# Editing a minibinder against a phage tail protein

A tryptophan on one helix of a phage tail protein marked the site studied here, offering both a broad ring to pack against and a hydrogen-bond donor.

The target sequence: MAISFLVSSNSTVNIYLSFDPSIQLDDDQRTEYLTTGVFNGIAQEDATKFTLKALSPAEREEAEMKAGSFTRSELGRLLWIESPDDDKEKATWHHALSEEEKQALSSYQAYLNRVYLEMIDASLVSIDGEDANLESIQTIRPEAHRIQAITELVLHIQRISLVGDVGK

The starting minibinder, 85 residues long: SDEEEEEEEEDETVNKLREAFAEAVKRVLKFMRTFGGEFDPGDDDDDDDDREFLYYDTDNVFLKLADLFFEVEKEVERLLRELRR

Backbone model:
Amino acid sequence: MAISFLVSSNSTVNIYLSFDPSIQLDDDQRTEYLTTGVFNGIAQEDATKFTLKALSPAEREEAEMKAGSFTRSELGRLLWIESPDDDKEKATWHHALSEEEKQALSSYQAYLNRVYLEMIDASLVSIDGEDANLESIQTIRPEAHRIQAITELVLHIQRISLVGDVGK
Amino acid sequence: SDEEEEEEEEDETVNKLREAFAEAVKRVLKFMRTFGGEFDPGDDDDDDDDREFLYYDTDNVFLKLADLFFEVEKEVERLLRELRR
Repeated sequence: MAISFLVSSNSTVNIYLSFDPSIQLDDDQRTEYLTTGVFNGIAQEDATKFTLKALSPAEREEAEMKAGSFTRSELGRLLWIESPDDDKEKATWHHALSEEEKQALSSYQAYLNRVYLEMIDASLVSIDGEDANLESIQTIRPEAHRIQAITELVLHIQRISLVGDVGK
Repeated sequence: SDEEEEEEEEDETVNKLREAFAEAVKRVLKFMRTFGGEFDPGDDDDDDDDREFLYYDTDNVFLKLADLFFEVEKEVERLLRELRR
């Protein structure tokens, strides 16, 4: 796979989470940061620094394997793909699902959560220079911040894994 | 000239990958901003659809992320096939 040459040139990168109280990013700066890796905000010295490494295709496949069987999640994924794009229509669509269909969707959501945690586990080298572990992320409160942390970390991981650091 | 063409094709491929990834990120961020606010159980005087939107935005962001990354990976495969001819 020729795509691997884009990934294999990576070193580690340090990133910040946008809700860190020691970080100042406006919406445009956050979008630029997550899309390109360019940090134009302000980070105070006590901002939490996550050190990430790129994942190869094999490492991403391994994360999926560690997350468990996708077979139980297949119906949930198909339901999601067929769901409306409009947010209000999506809420109506979700209300109309049977209990079995809601459970299938929840199974797919749980599977994805496990996949993303395994990707983070594989990619996260350190937090503030100390050996990383997922407990620091899993204990984040409120729940919305925990989900945002997982989302932003995965966005950074996929950016450096799929695109690589240009010019390195 | 063949070497210049190959470099231009690789640069165009990298730029297309960045554009696809950036578009996916923007869709995820829009999804999160629209419905990704913190759920506050203490704000229960509002029992309508807005609370359900908030719940599904918070939990559904992983679903949106998966779809968009699937689209990015498909675009990567397509671009690699075009580059190889």

In the starting model, this residue, target Trp80, met binder Asn60, Leu63 and Asp67. Nearby, binder Phe62 lay among target Leu112, Tyr116, Ile147 and Ile150, while the binder's first helix ran past target Thr35 and Leu155.

All structures and outcomes came from computation, and none was measured in an experiment. Each round edited the template, meaning the best binder design so far, and was judged against it.

## Round 1: valine 25 to threonine, phenylalanine 70 to asparagine, arginine 84 to histidine

Together, these edits were computed to be favorable. On the first helix, Thr25 kept valine's contacts with target Thr35 and Leu155 but lost Leu34. On the third, His84 reached target Met1, while position 70 had no steady partner before or after. The binder also shifted, so no single edit could be credited. All three entered the template.

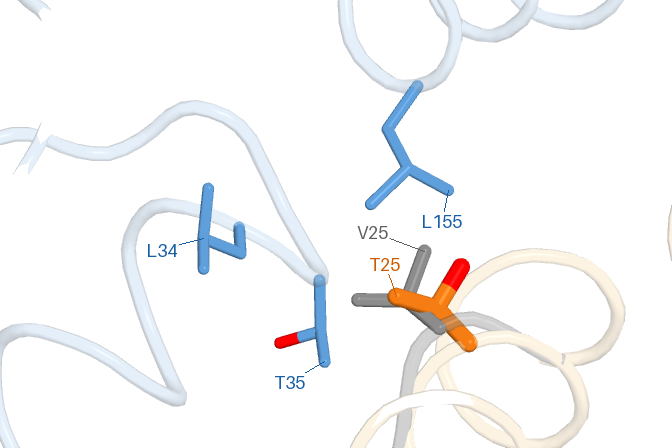
Valine 25 to threonine beside target Leu34, Thr35 and Leu155, with the old side chain gray, the new one orange and target residues blue. Only one of the repeated predictions is pictured each time, with dashes for its possible hydrogen bonds; the discussion ignores those that don't recur across predictions.

## Round 2: methionine 32 to leucine, phenylalanine 69 to leucine

This variant was expected to be a stronger binder. Leu32 packed against target Thr151, which methionine had only grazed. Leu69 kept target Tyr116 and Val154, added Leu155 and made a backbone hydrogen bond with Gln158. Compact leucines may have let the helices settle better, though neither was tested alone. Both were carried forward.

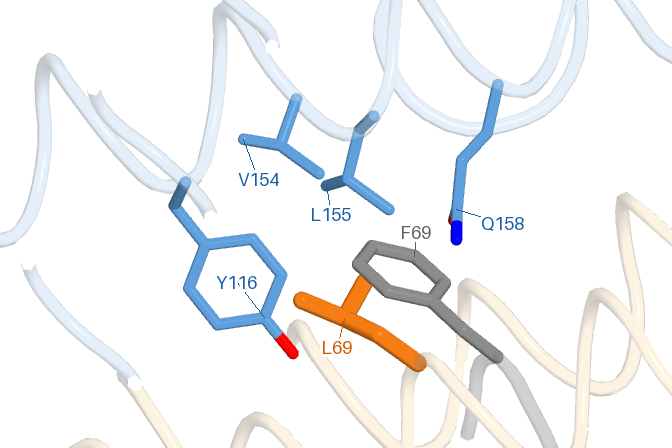
Phenylalanine 69 to leucine, with target Tyr116, Val154, Leu155 and Gln158.

## Round 3: phenylalanine 39 to aspartate

Aspartate here was computed to be strongly unfavorable. Phe39, in a binder loop, had rested on target Ala144, whereas Asp39 found no lasting partner. A short, charged side chain was probably a poor cover for that nonpolar spot. The template kept phenylalanine.

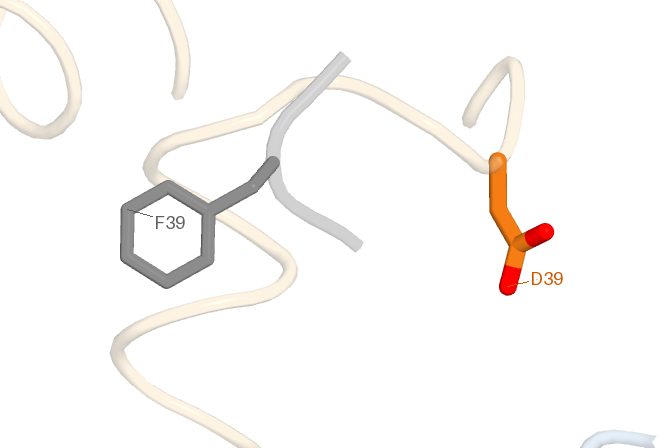
Phenylalanine 39 to aspartate, with the old binder laid onto the new pose and no target residue near enough to draw.

## Round 4: alanine 22 to tyrosine, lysine 64 to glutamate, aspartate 67 to leucine

A much weaker binder was expected from this set. Tyr22 added target Thr31, and Glu64 formed a salt bridge with target Lys90. Leu67 touched target Trp80 and Ile81 but could not keep aspartate's hydrogen bond to the tryptophan. The binder shifted, and the new contacts apparently failed to repay the losses. None of the edits was kept.

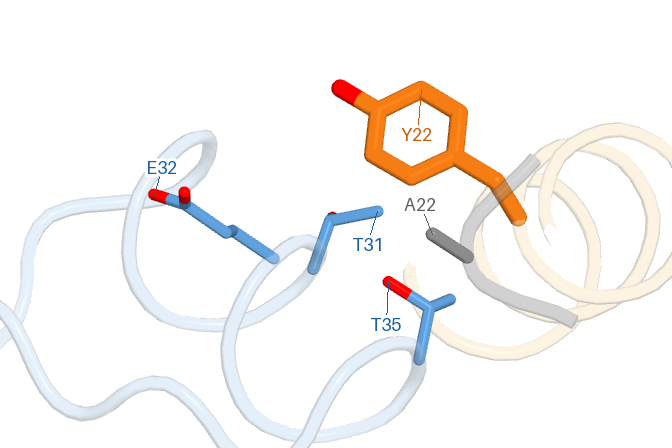
Alanine 22 to tyrosine, with target Thr31, Glu32 and Thr35.

## Round 5: glycine 36 to glutamine, phenylalanine 62 to tyrosine, alanine 66 to leucine

The combination was computed to be highly unfavorable and was dropped. No reliable arrangement of the complex emerged. In the template, binder Phe62 and Ala66 both lay against target Tyr116, so enlarging them may have crowded that region.

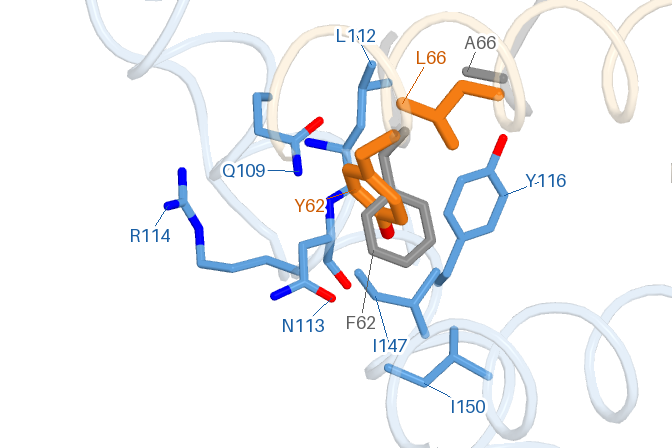
Phenylalanine 62 to tyrosine and alanine 66 to leucine, laid onto the earlier pose near target Leu112, Tyr116 and Ile147.

## Round 6: phenylalanine 62 to tyrosine, leucine 63 to glycine

This pair was expected to give a far weaker binder, which could not be placed with confidence. Binder Leu63 had nestled among target Trp80, Leu105, Tyr108 and Gln109. Glycine would empty that space and could loosen the helix, but its effect was not separated from the tyrosine's. The template stood.

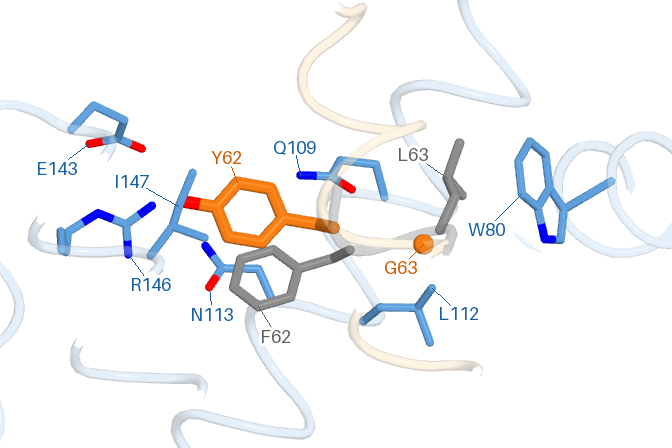
Phenylalanine 62 to tyrosine and leucine 63 to glycine, laid onto the earlier pose near target Trp80, Gln109 and Ile147.

## Round 7: lysine 64 to glutamate, aspartate 67 to leucine

These edits were computed to be strongly unfavorable even without Tyr22, and were discarded. Glu64 again paired with target Lys90, and Leu67 again touched target Trp80 without a hydrogen bond. In the shifted complex, binder Tyr56 also lost its hydrogen bond to target Asp87. Exposed salt bridges often contribute little, because water already stabilizes the separate charges.

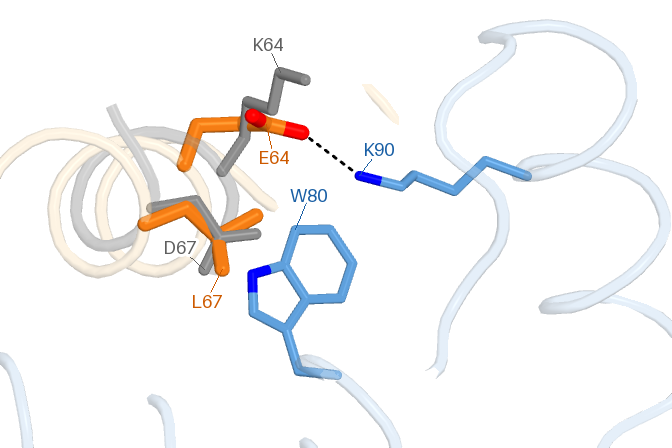
Lysine 64 to glutamate and aspartate 67 to leucine, with target Trp80 and Lys90.

## Round 8: alanine 66 to leucine

Alone, this edit was expected to make a much weaker binder. Ala66, on the third helix, had fitted its methyl group against target Leu112 and Tyr116. With leucine there was no trustworthy model of the complex, suggesting too little room for a branched side chain. Alanine stayed.

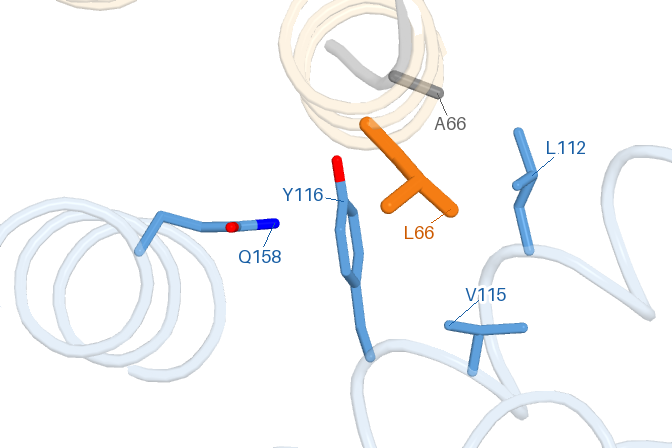
Alanine 66 to leucine, with target Leu112, Val115, Tyr116 and Gln158.

## Round 9: phenylalanine 21 to leucine, leucine 63 to tryptophan

The pair was computed to be very unfavorable and left the binder's position uncertain. Binder Phe21 had covered target Leu155, Gln158, Arg159 and Val163. Leucine may have covered less, while a bulky ring at 63 may have collided with target Trp80 or Tyr108. Neither edit was adopted.

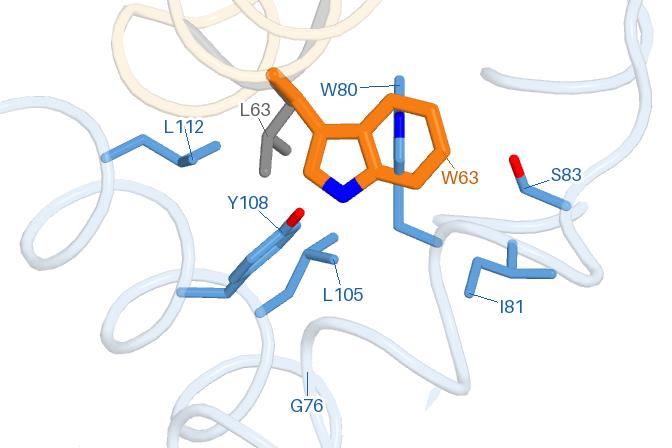
Leucine 63 to tryptophan, laid onto the earlier pose among target Trp80, Leu105, Tyr108 and Leu112.

## Round 10: glutamate 10 to lysine, phenylalanine 35 to isoleucine, glycine 36 to glutamine

A weaker binder was expected from these first-helix edits. Gln36 gained a hydrogen bond to target Gln148, while Lys10 and Ile35 had no consistent partners. Elsewhere, binder Leu69 lost target Val154 and Leu155, so the polar gain may have been outweighed by poorer nonpolar packing. The template was unchanged.

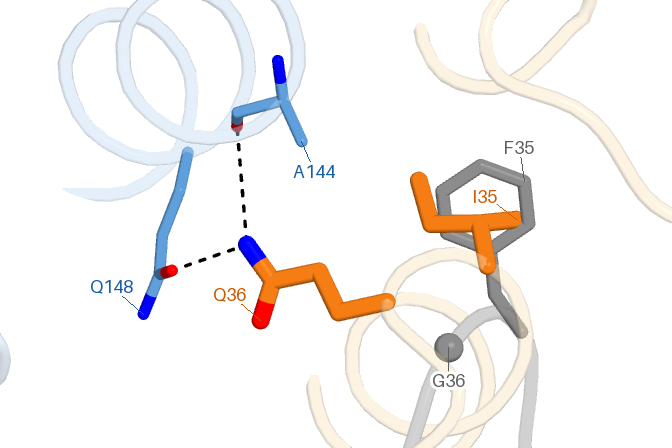
Phenylalanine 35 to isoleucine and glycine 36 to glutamine, with target Ala144 and Gln148.

## Round 11: aspartate 67 to leucine

By itself, leucine at 67 was computed to be strongly unfavorable, and no dependable complex was predicted. Aspartate could accept a hydrogen bond from the ring NH of target Trp80, which leucine could not. Every variant carrying Leu67 had fared badly, suggesting that this edge of the ring needed a polar partner. Asp67 remained.

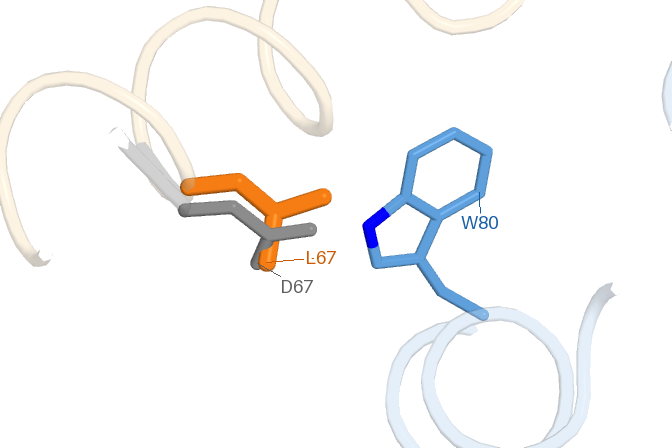
Aspartate 67 to leucine, laid onto the earlier pose beside target Trp80.

## Round 12: phenylalanine 35 to isoleucine

The Ile35 variant was expected to be a far weaker binder and was set aside. Neither side chain held a steady target contact, so direct contacts did not explain the result. Isoleucine's branching near the backbone might have disturbed the first helix. The penalty had been milder in round 10, where the accompanying edits may have partly compensated.

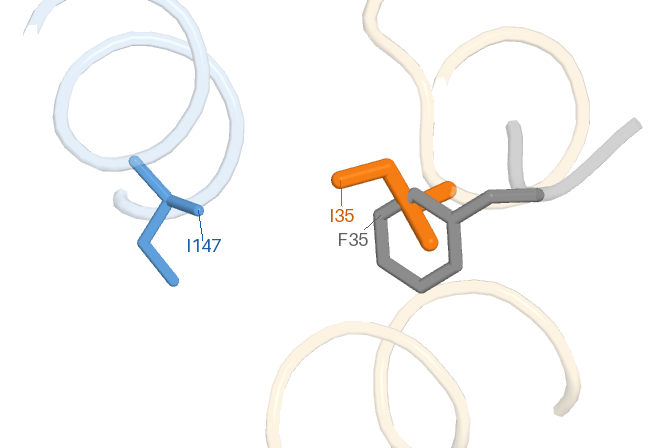
Phenylalanine 35 to isoleucine, with target Ile147.

## Round 13: phenylalanine 62 to tyrosine

Adding this one hydroxyl was computed to be highly unfavorable. Binder Phe62 had been surrounded by target Gln109, Asn113, Tyr116, Ile147 and Ile150. As in both earlier variants with Tyr62, the binder found no convincing placement. The pocket probably lacked the room or a suitable partner for a buried hydroxyl, and phenylalanine was retained.

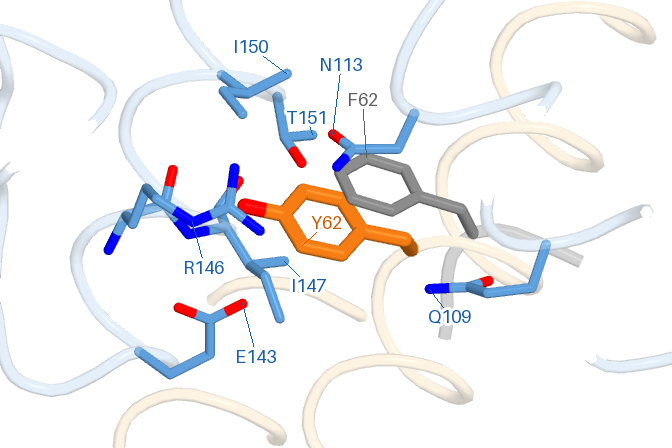
Phenylalanine 62 to tyrosine, laid onto the earlier pose among target Gln109, Asn113, Ile147 and Ile150.

## Round 14: aspartate 59 to tyrosine, valine 72 to leucine

These edits were computed to be unfavorable. Both larger side chains found partners, Tyr59 on target Gln109 and Leu72 on target Leu162. However, the binder moved, and its loop residues Tyr55, Tyr56 and Thr58 lost contacts with target Ala91, Asp87 and Glu143, respectively. Those losses may have exceeded the gains, and the template stood.

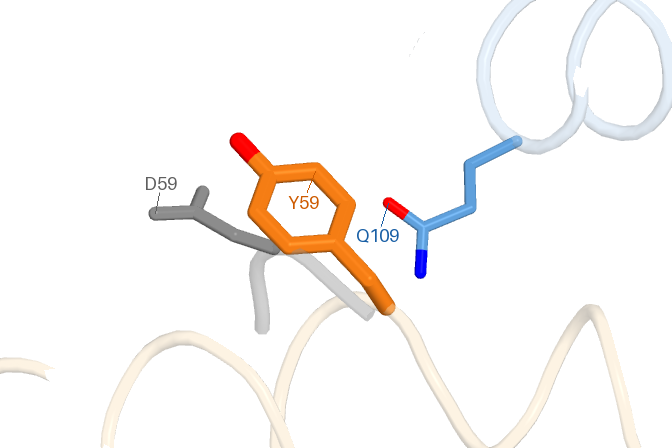
Aspartate 59 to tyrosine, with target Gln109.

## Round 15: leucine 29 to aspartate, phenylalanine 39 to aspartate

With both aspartates, the design was expected to be a weaker binder and was not kept. Asp29 still touched target Leu34 but traded Thr31 for a salt bridge with target Arg30. Asp39 again lost target Ala144. The setback was smaller than with Asp39 alone, so the salt bridge may have offset some damage.

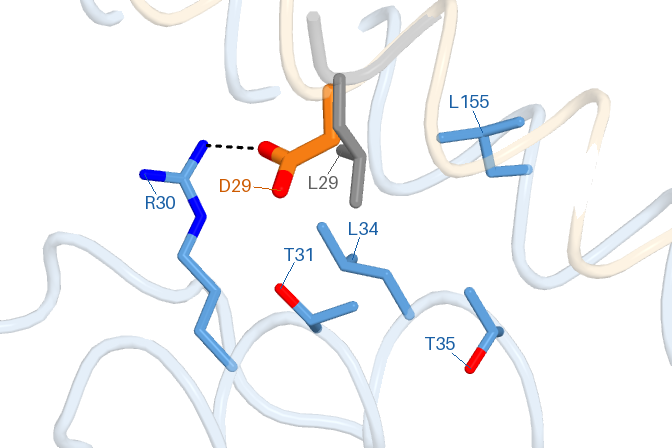
Leucine 29 to aspartate, with target Arg30, Thr31 and Leu34.

## Round 16: phenylalanine 21 to tyrosine, phenylalanine 39 to glutamine, glutamate 73 to methionine

This trio was computed to be very unfavorable, yielding no reliable binding geometry. Methionine could not reproduce the salt bridge from binder Glu73 to target Arg60, and the other edits made two packing residues more polar. Any of these could have contributed, and all were dropped.

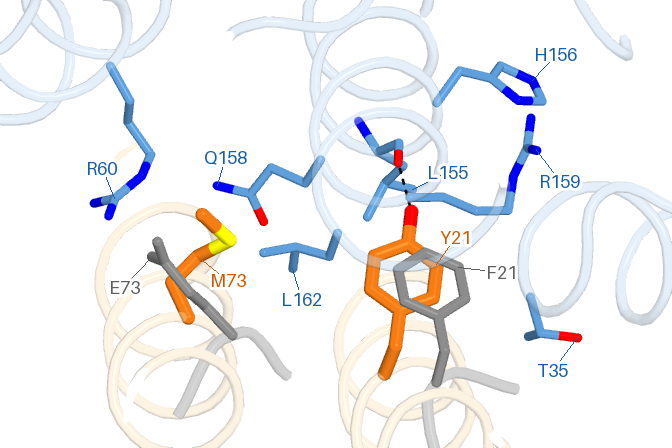
Phenylalanine 21 to tyrosine and glutamate 73 to methionine, laid onto the earlier pose near target Arg60, Arg159 and Leu162.

## Round 17: leucine 65 to phenylalanine

Phenylalanine at 65 was computed to be favorable. From the third helix, leucine had reached only target Thr151, whereas the ring also met target Tyr116, Val154 and Leu155. It probably filled nonpolar space that leucine had left open. Binder Arg18 also gained hydrogen bonds to the backbone of target Val163 and Asp165. The edit joined the template.

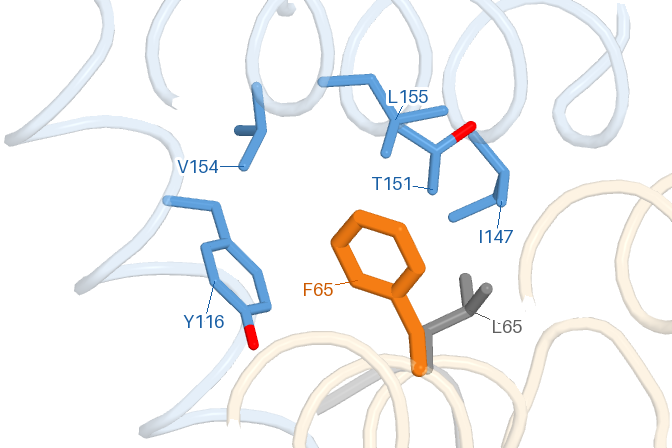
Leucine 65 to phenylalanine, with target Tyr116, Thr151, Val154 and Leu155.

## Round 18: phenylalanine 21 to valine

This edit was computed to be roughly neutral. Val21 kept target Val163 but gave up Gln158, Arg159 and Leu162. Binder Leu69 and Val72 picked up contacts with target Gln158, perhaps making up the difference. The ring seemed dispensable, but without a gain the template kept Phe21.

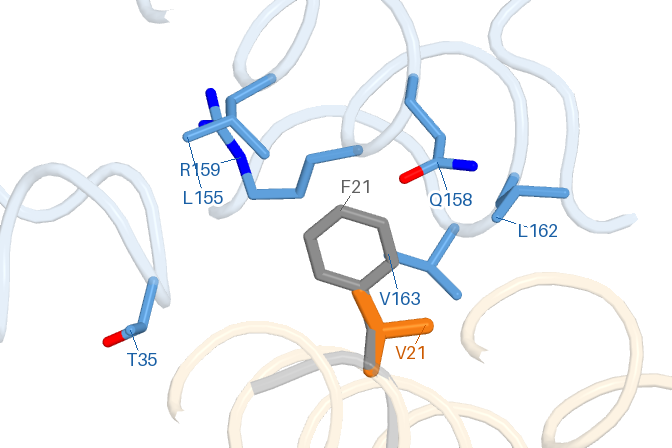
Phenylalanine 21 to valine, with target Gln158, Arg159, Leu162 and Val163.

## The final design

The best design was the template from round 17, which carried Thr25, Leu32, Phe65, Leu69, Asn70 and His84. It was expected to be a much stronger binder than the starting design.

Its sequence: SDEEEEEEEEDETVNKLREAFAEATKRVLKFLRTFGGEFDPGDDDDDDDDREFLYYDTDNVFLKFADLLNEVEKEVERLLRELHR

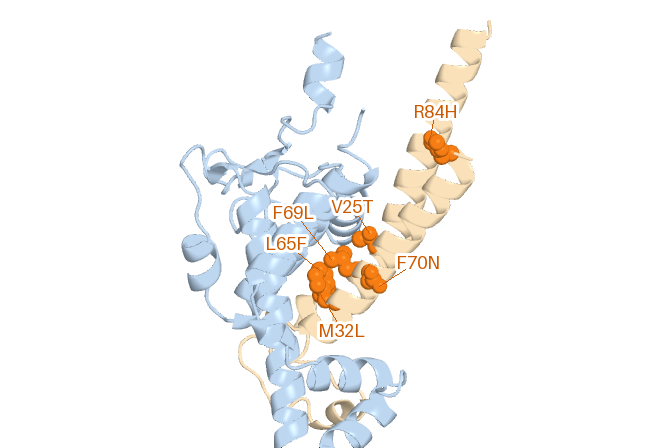
The final complex, with the target pale blue, the binder pale orange and side chains that differ from the start as orange spheres.

## What this target wanted from a binder

The predictions favored an interface built around the binder's third helix. Phenylalanine suited position 62, between target Tyr116, Ile147 and Ile150. Target Trp80 was best served by nonpolar leucine at binder position 63 and hydrogen-bonding aspartate at 67. Size preferences changed sharply between neighbors: position 65 benefited from an aromatic ring reaching target Val154 and Leu155, whereas 66 favored small alanine against target Leu112.

Around this core, the predictions favored leucines at binder positions 32 and 69, tested only together, and keeping phenylalanine at 35 and 39. Binder Glu73 supplied a charge partner for target Arg60, though its worth was never isolated, and position 21 tolerated valine.

The clearest edits to avoid, according to the predictions, were a hydroxyl at 62, bulk at 66, leucine at 67, isoleucine at 35 and aspartate at 39. Glycine and tryptophan at 63 were also suspect, although each came with another edit. New salt bridges or peripheral contacts did not bring a predicted gain in variants that gave up established packing and hydrogen bonds.